The target is Cro from Enterobacteriaceae.

Target sequence: MMTFTLKDYASQVGQVRAGERLGVTQIAISKAVRSGRNIVVHVTDDGKVSAYESKPFPAKAKKNKSVKSIHSNSGSGV

Starting nanobody, numbered sequentially rather than by an antibody scheme: QVQLVESGGGLVQVGGSLRLSCVVSGSNFRINDVGWYRQAPGKRREMVADISFQSTPKYAGSVKGRFTISRDNAKKTSYLQMNNVKPEDTGVYYCRLLSGYDYWGQGTQVTVSS

Here is the predicted structure of the unmutated complex.
């Protein structure tokens, strides 16, 4: 099994492909990388790709991401 | 730093077979998809086949059933087995590492003669 930071994984495979493999948009990958989220990507020997995020406790850093997440996703709320 | 080297091109008779190889160095080959493209003189470069990092192939309609793409992660190599070749298969064949940056090989000439 191989492990990568999301930043390193996306740099190696491209953000579009990283998104496709993880079931999210390229924009979501770009935002996660730029915001410095602690995301680790696992690639198994049979090619299963998964990612896990660790978050600080308490969620002080999430306070800033919560503000950005609300504004960046508001379009779907019409 | 990333290098792709194609080999196995040459002259092949109509209906014959040829196997191309692409050796990749300087990358994490195992997590990247690999593609094969071709270009005839005066024409645009076109996709022939690609193979995902999970070894799932896809083919252009013009080669489906005749060509087989494969990969060997231990050797960092992709293969293109060309069977039942036709005159329209003539061209320069390039491998491409489908990564965050586009890496291309130098190409190998395939010439189908009658």
């Amino acid at each position: 099994m191989m492990t990568f930071t999301l930043k390193d994984y996306a740099s190696q495979v491209g953000q579009v492909r990283a998104g496709e493999r993880l079931g999210v948009t390229q924009i979501a990958i770009s935002k996660a990388v730029r915001s410095g989220r602690n995301i680790v990507v696992h690639v198994t020997d049979d090619g299963k790709v998964s990612a896990y995020e660790s978050k600080p406790f308490p969620a002080k850093a999430k306070k800033n991401k919560s503000v950005k997440s609300i504004h960046s996703n508001s379009g779907s709320g019409v | 730093q990333v290098q792709l080297v194609e080999s196995g091109g040459g002259l092949v008779q109509v209906g014959g077979s040829l196997r191309l190889s692409c050796v990749v160095s300087g990358s994490n080959f195992r997590i990247n998809d690999v593609g094969w493209y071709r270009q005839a003189p005066g024409k645009r470069r076109e996709m022939v086949a690609d193979i995902s990092f999970q070894s799932t192939p896809k083919y252009a309609g013009s080669v489906k059933g005749r060509f087989t793409i494969s990969r060997d992660n231990a050797k960092k190599t992709s293969y293109l087995q060309m069977n039942n070749v036709k005159p329209e298969d003539t061209g320069v064949y390039y491998c491409r590492l489908l990564s965050g940056y586009d890496y291309w090989g130098q190409g190998t000439q395939v010439t189908v003669s009658s």

All structures here are modeled, so every effect on binding is a prediction, not a measurement.

## Mutant 1: Q54N + S99G

With Q54N in CDR2 and S99G in CDR3, computed binding goes up, and this mutant becomes the parent sequence. Like glutamine, N54 rests against target G47 and hydrogen-bonds to its backbone. Position 99 gives up a backbone hydrogen bond to target R17, which now forms a salt bridge with binder D33. Binder N32 gains a hydrogen bond to the target's Q12 backbone, and binder N28 settles against target M2. These added contacts may explain the gain, but neither change can be credited alone.

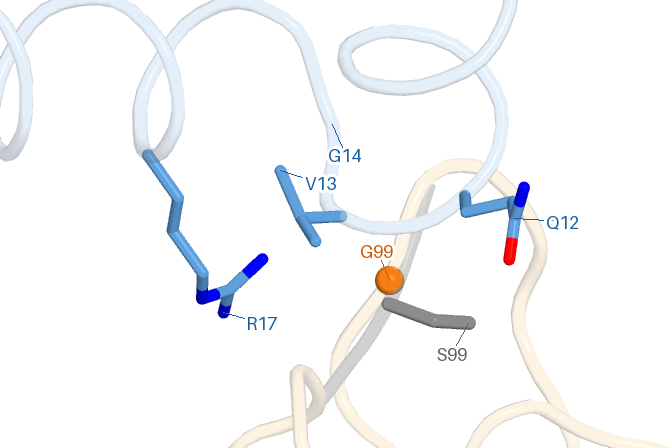
S99G beside target Q12, V13, G14 and R17, with the old side chain gray, the new one orange and target residues blue. These views use one predicted model apiece and draw its polar contacts as dashes; the text counts only contacts that most of the models share.

## Mutant 2: I31M

I31M, in CDR1, ranks far lower than the parent sequence. Isoleucine nestles among target M2, F4, Y9, Q12, V13 and V43, while its backbone hydrogen-bonds to target R21. The methionine mutant cannot be placed reliably. Since both residues are hydrophobic, this largely nonpolar patch probably favors isoleucine's compact, branched shape.

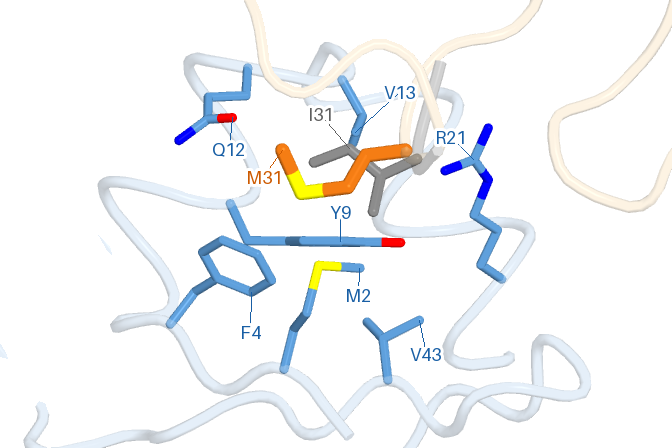
I31M among target M2, F4, Y9, Q12, V13, R21 and V43.

## Mutant 3: N54Y + G99S

Computed binding goes down sharply with N54Y + G99S. Tyrosine still lies against target G47 but loses the hydrogen bond to it. Binder R30 also loses its bond to the target's D45 backbone, and binder N28 and I31 lose packing with target M2 and V43, respectively. Serine restores the backbone bond to target R17, evidently without offsetting these losses.

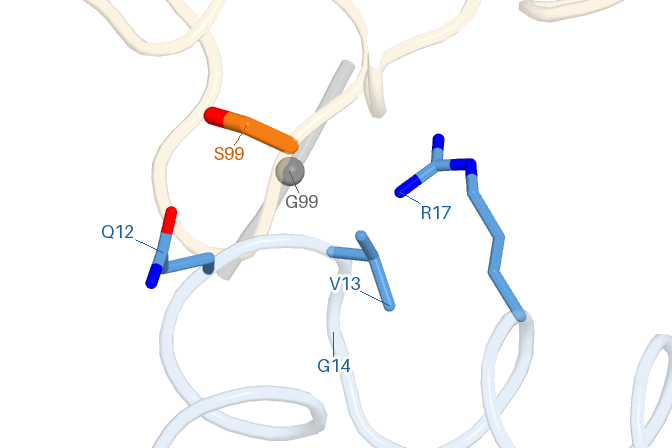
G99S near target Q12, V13, G14 and R17.

## Mutant 4: S52N + Y101S

S52N in CDR2 and Y101S in CDR3 together rank higher, and both enter the parent sequence. Position 52 has no consistent contact with the target before or after, and position 101 only grazes target S11 in either form. Binder N28 loses its packing against target M2. The contacts do not explain the improvement.

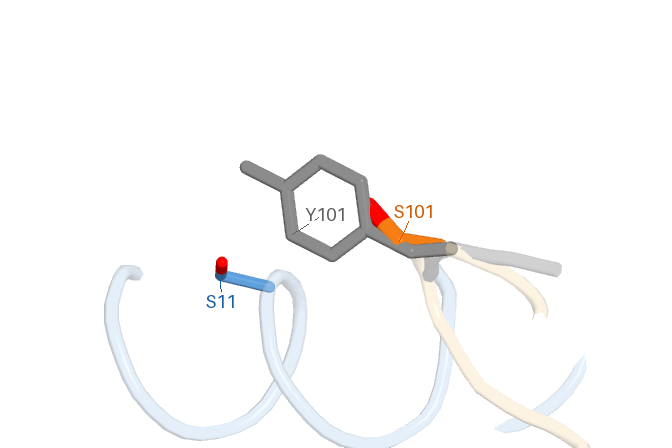
Y101S beside target S11.

## Mutant 5: L98G + G99A

The CDR3 changes L98G + G99A send computed binding far down. Both positions previously made only light contact, and both now hydrogen-bond to target R17 through their backbones. The loss is not apparent from these contacts, though moving the glycine may alter the loop's preferred shape.

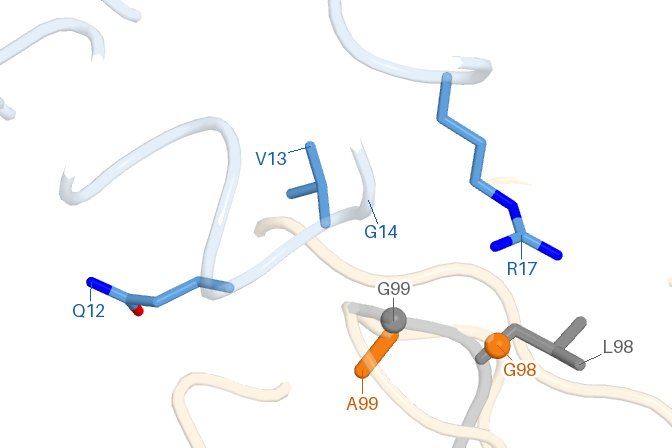
L98G and G99A with target Q12, V13, G14 and R17.

## Mutant 6: N28S + I31Y

N28S + I31Y, both in CDR1, ranks much lower. Serine gains a hydrogen bond to target Q12, which asparagine only brushed. Tyrosine keeps contact with target M2, F4, V43 and R21 but no longer fits against Y9, Q12 and V13, and binder R30 loses its packing with target M2. The aromatic ring may be too bulky to cover the patch as isoleucine does.

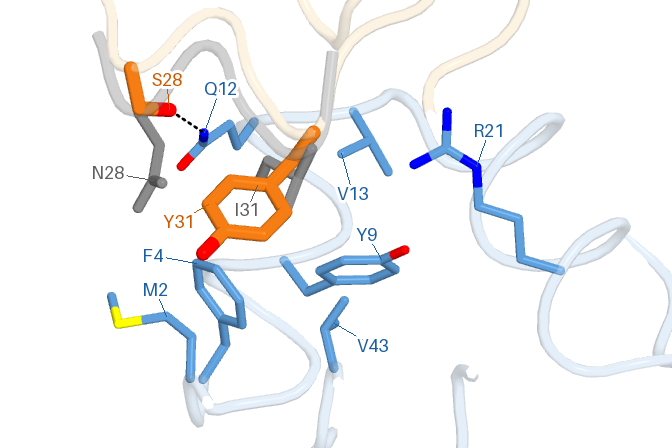
N28S and I31Y with target M2, F4, Y9, Q12, V13, R21 and V43.

## Mutant 7: N28Q + G100S

Computed binding goes down for N28Q + G100S. Position 28 stays peripheral. In CDR3, G100 makes backbone-to-backbone hydrogen bonds with target S11 and Q12, whereas serine bonds only to the S11 backbone. Binder I31 also loses its packing against target M2. Glycine may let the two main chains approach more favorably, although its effect is not isolated.

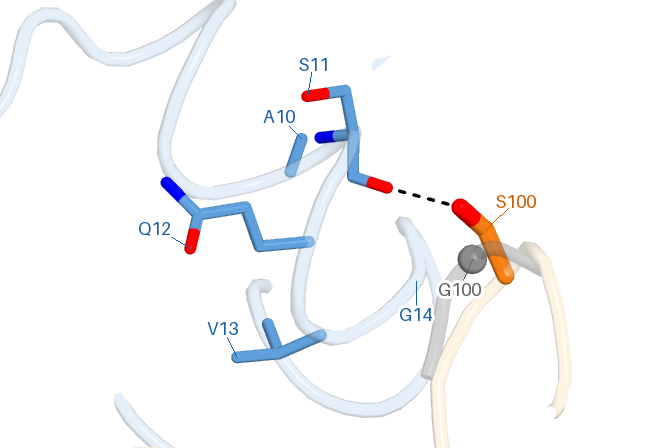
G100S alongside target A10 through G14.

## Mutant 8: I31Y + N54I

Pairing I31Y with N54I brings computed binding down steeply. Tyrosine again forfeits packing with target Y9, Q12 and V13. I54 has no polar side-chain group, loses the bond to target G47, and merely skims that residue and its neighbor D46. Binder R30 loses its hold on target M2 and D45, so both CDR1 and CDR2 shed contacts.

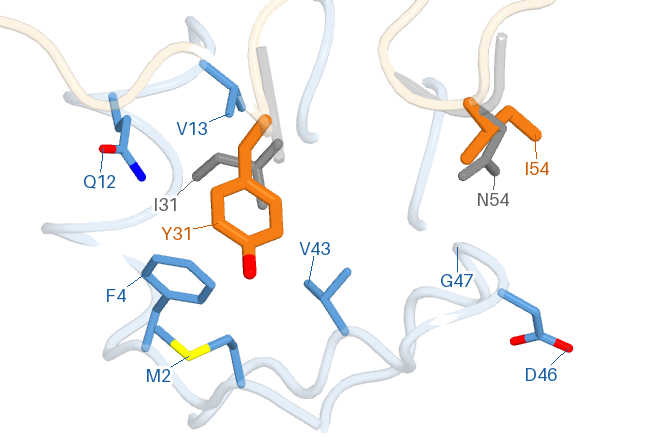
I31Y and N54I with target M2, F4, Q12, V13, V43, D46 and G47.

## Mutant 9: N54I + G99I

The N54I + G99I mutant ranks lower. I99 adds nonpolar contact with target V13, but I54 again lacks the bond to target G47. Binder R30 and G100 lose hydrogen bonds to target D45 and S11, respectively, and binder F53 no longer rests on target V49. These losses appear to outweigh the added packing.

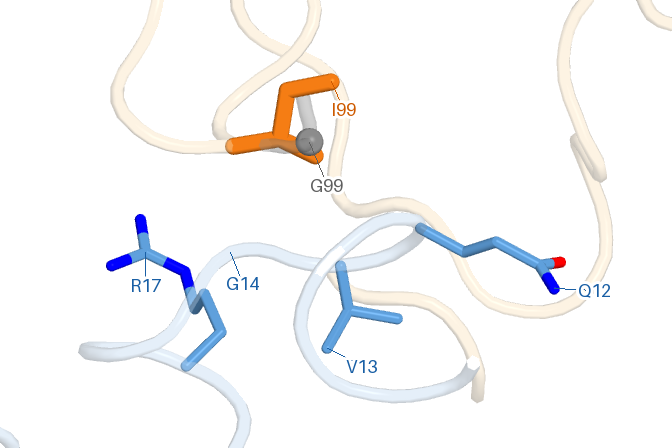
G99I near target Q12, V13, G14 and R17.

## Mutant 10: I31Y + G99S

With I31Y + G99S, the design ranks far lower. S99 hydrogen-bonds to the target's Q12 backbone, but Y31 again misses target Y9, Q12 and V13, and binder R30 slips off target M2. The same losses accompany I31Y alongside three different partner changes, which suggests a poor fit for tyrosine without isolating it.

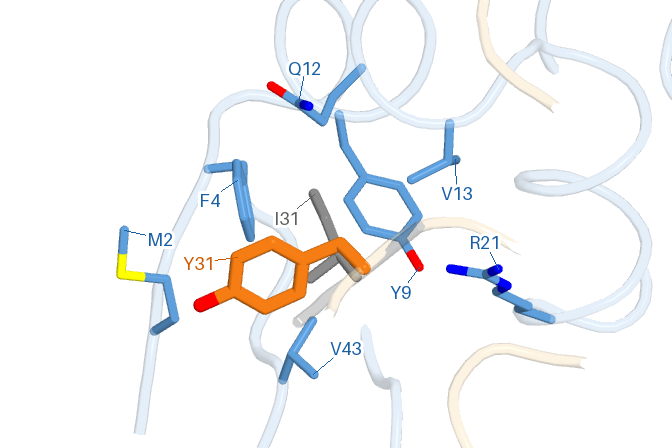
I31Y among target M2, F4, Y9, Q12, V13, R21 and V43.

## Mutant 11: G99S + G100L

Computed binding goes down markedly with G99S + G100L. Position 99 remains in light contact. Leucine leans on target S11 and G14, replacing glycine's main-chain hydrogen bonds with target S11 and Q12, and binder N32 loses its bond to that Q12 backbone too. Side-chain packing seems a poor substitute for backbone pairing here.

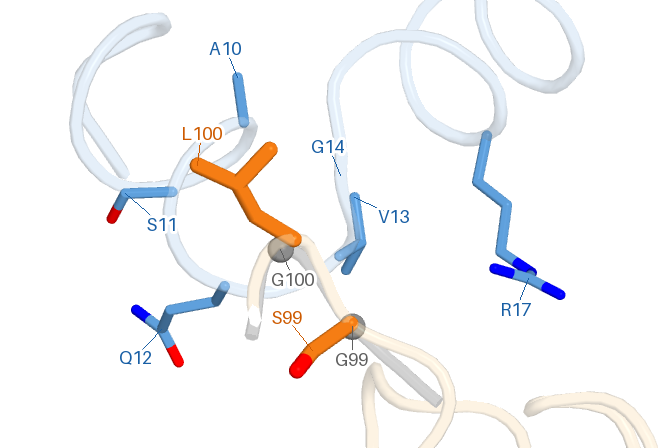
G99S and G100L alongside target A10 through G14 and R17.

## Mutant 12: F53I + G99D

F53I + G99D ranks much lower. In the parent sequence, F53 of CDR2 lies against target R21, G47 and V49, while G99 sits lightly by the target's Q12 to G14 stretch and R17. The mutant has no dependable modeled position. Losing the broad ring or putting a charged side chain in place of glycine could each be responsible.

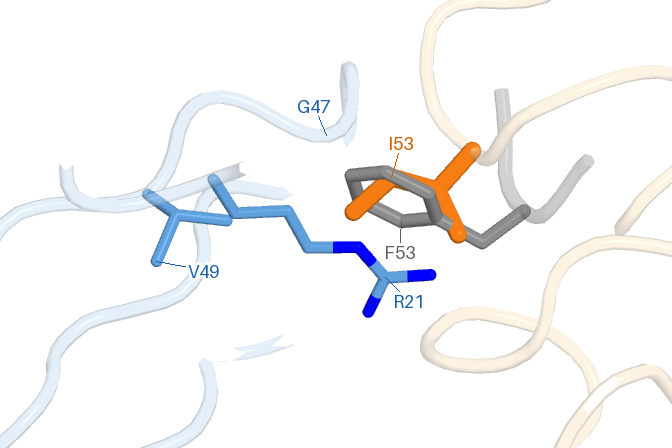
F53I with target R21, G47 and V49.

## Mutant 13: N54L

On its own, N54L brings computed binding down. Leucine is close to asparagine in size and stays against target G47, but its side chain cannot hydrogen-bond. The bond from binder R30 to the target's D45 backbone also disappears, as it does in the Y54 and I54 mutants. An amide at position 54 may therefore help seat the binder on this target loop.

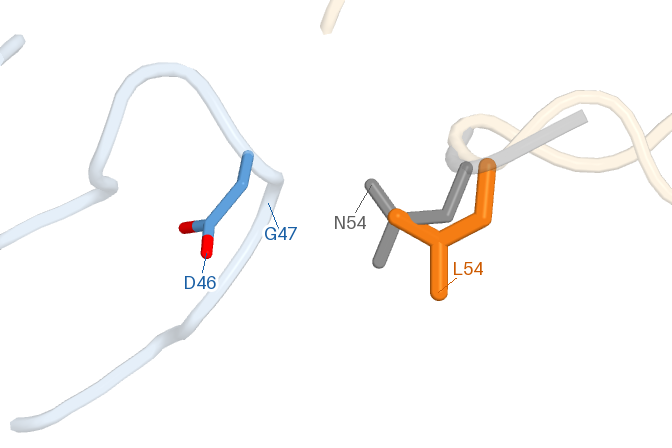
N54L beside target D46 and G47.

## Mutant 14: R30H + F53Q

For R30H + F53Q, computed binding goes far down, and the arrangement of the complex becomes uncertain. Histidine may be too short to reach target M2 and D45 as arginine does. Glutamine lacks the flat nonpolar face that phenylalanine presents to target R21, G47 and V49. The two effects cannot be separated.

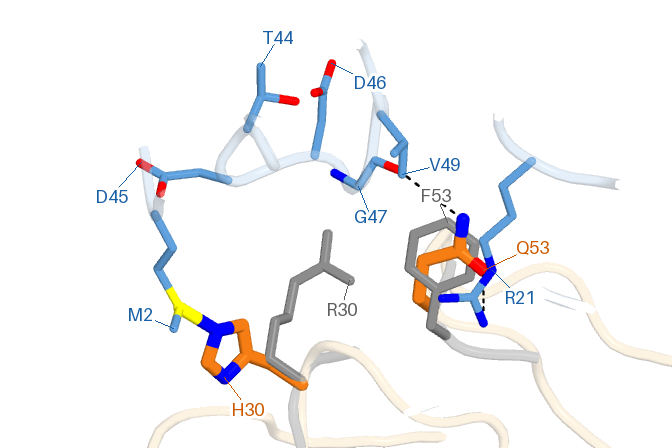
R30H and F53Q with target M2, R21, T44 through G47 and V49.

## Mutant 15: R30Q

R30Q alone ranks far lower. Glutamine preserves packing with target M2, and binder N28 regains its own, but the hydrogen bond to the target's D45 backbone is gone. Arginine's long reach and charged, hydrogen-donating tip thus appear to supply something that packing cannot.

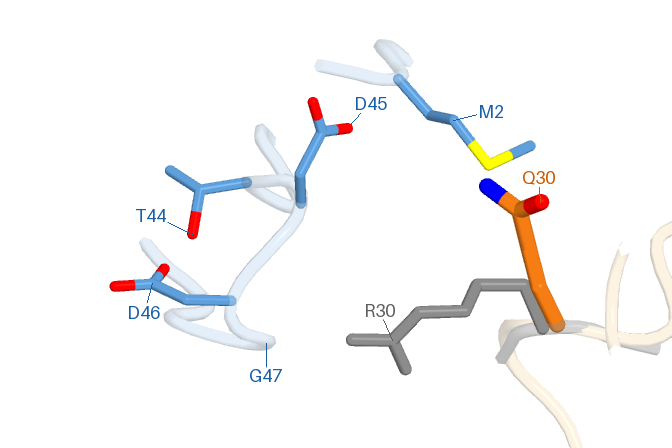
R30Q with target M2 and T44 through G47.

## Mutant 16: N32M

Computed binding goes up with N32M, in CDR1, and the change joins the parent sequence. Asparagine's hydrogen bond to the target's Q12 backbone gives way to methionine packing against target Q12 and V13. Binder G100 loses its bond to target S11 but keeps the one to Q12. Extending the nonpolar contact next to binder I31 probably more than repays the lost bonds.

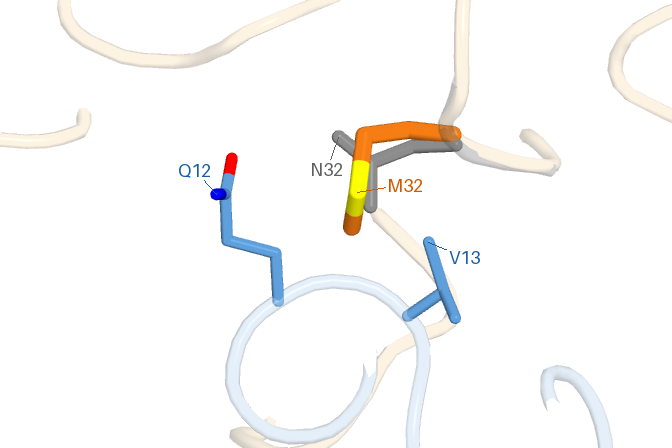
N32M beside target Q12 and V13.

## Mutant 17: R30K + G99P

R30K + G99P ranks much lower than the updated parent sequence. Lysine stays against target M2 and forms a salt bridge with target D45, but lacks arginine's bond to that residue's backbone. Proline meets target V13 and G14, while binder G100 loses its backbone pairing with target Q12. Charge alone may not suffice at position 30, or rigid proline may distort CDR3.

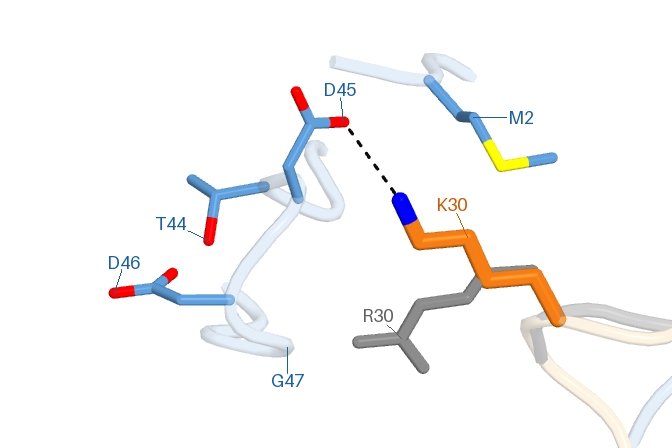
R30K with target M2 and T44 through G47.

## Mutant 18: I31R + N54D

With I31R + N54D, computed binding goes down sharply, and no reliable complex emerges. Arginine would put a charge into the largely nonpolar patch around target F4 and V43. Aspartate lacks asparagine's hydrogen-bond donor and would sit near the target's acidic D45 and D46. Either mismatch could contribute.

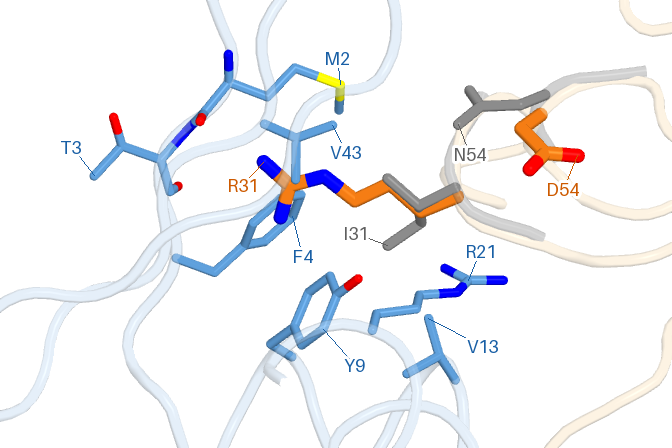
I31R and N54D laid onto the parent sequence's pose, with target M2, T3, F4, Y9, V13, R21 and V43.

## What the predictions favor

The best design is mutant 16, which carries N32M + S52N + Q54N + S99G + Y101S. It ranks far higher than the starting nanobody, and its interface is predicted with confidence.

Final sequence: QVQLVESGGGLVQVGGSLRLSCVVSGSNFRIMDVGWYRQAPGKRREMVADINFNSTPKYAGSVKGRFTISRDNAKKTSYLQMNNVKPEDTGVYYCRLLGGSDYWGQGTQVTVSS

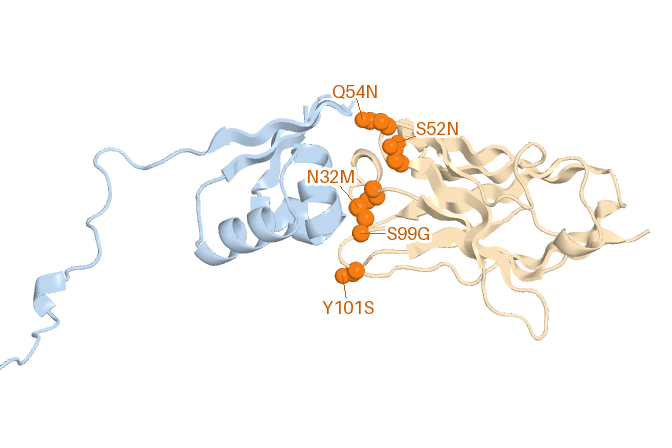
The whole final complex, with the target pale blue, the binder pale orange and side chains that differ from the start as orange spheres.

The predictions favor an interface centered on the binder's CDR1. Arginine at position 30 spans target M2 and the D45 backbone, isoleucine at 31 fits the patch around target F4, Y9, V13 and V43, and methionine at 32 extends the packing over target Q12 and V13. Binder D33, never varied, supplies a negative charge to target R17 and R21.

In CDR2, the favored residues are an aromatic F53 against target R21, G47 and V49, and an amide at 54 that hydrogen-bonds to the G47 backbone. In CDR3, they are glycines at 99 and 100, the latter pairing with the target's Q12 backbone. The evidence for positions 53, 99 and 100 is less direct, because they change only in combinations.

Predicted binding is best preserved by avoiding longer, aromatic or charged replacements for binder I31, shorter residues at 30, hydrophobic ones at 54, and added side chains at 99 or 100. A new contact is no guarantee of a higher rank, since several mutants gain one and still rank lower.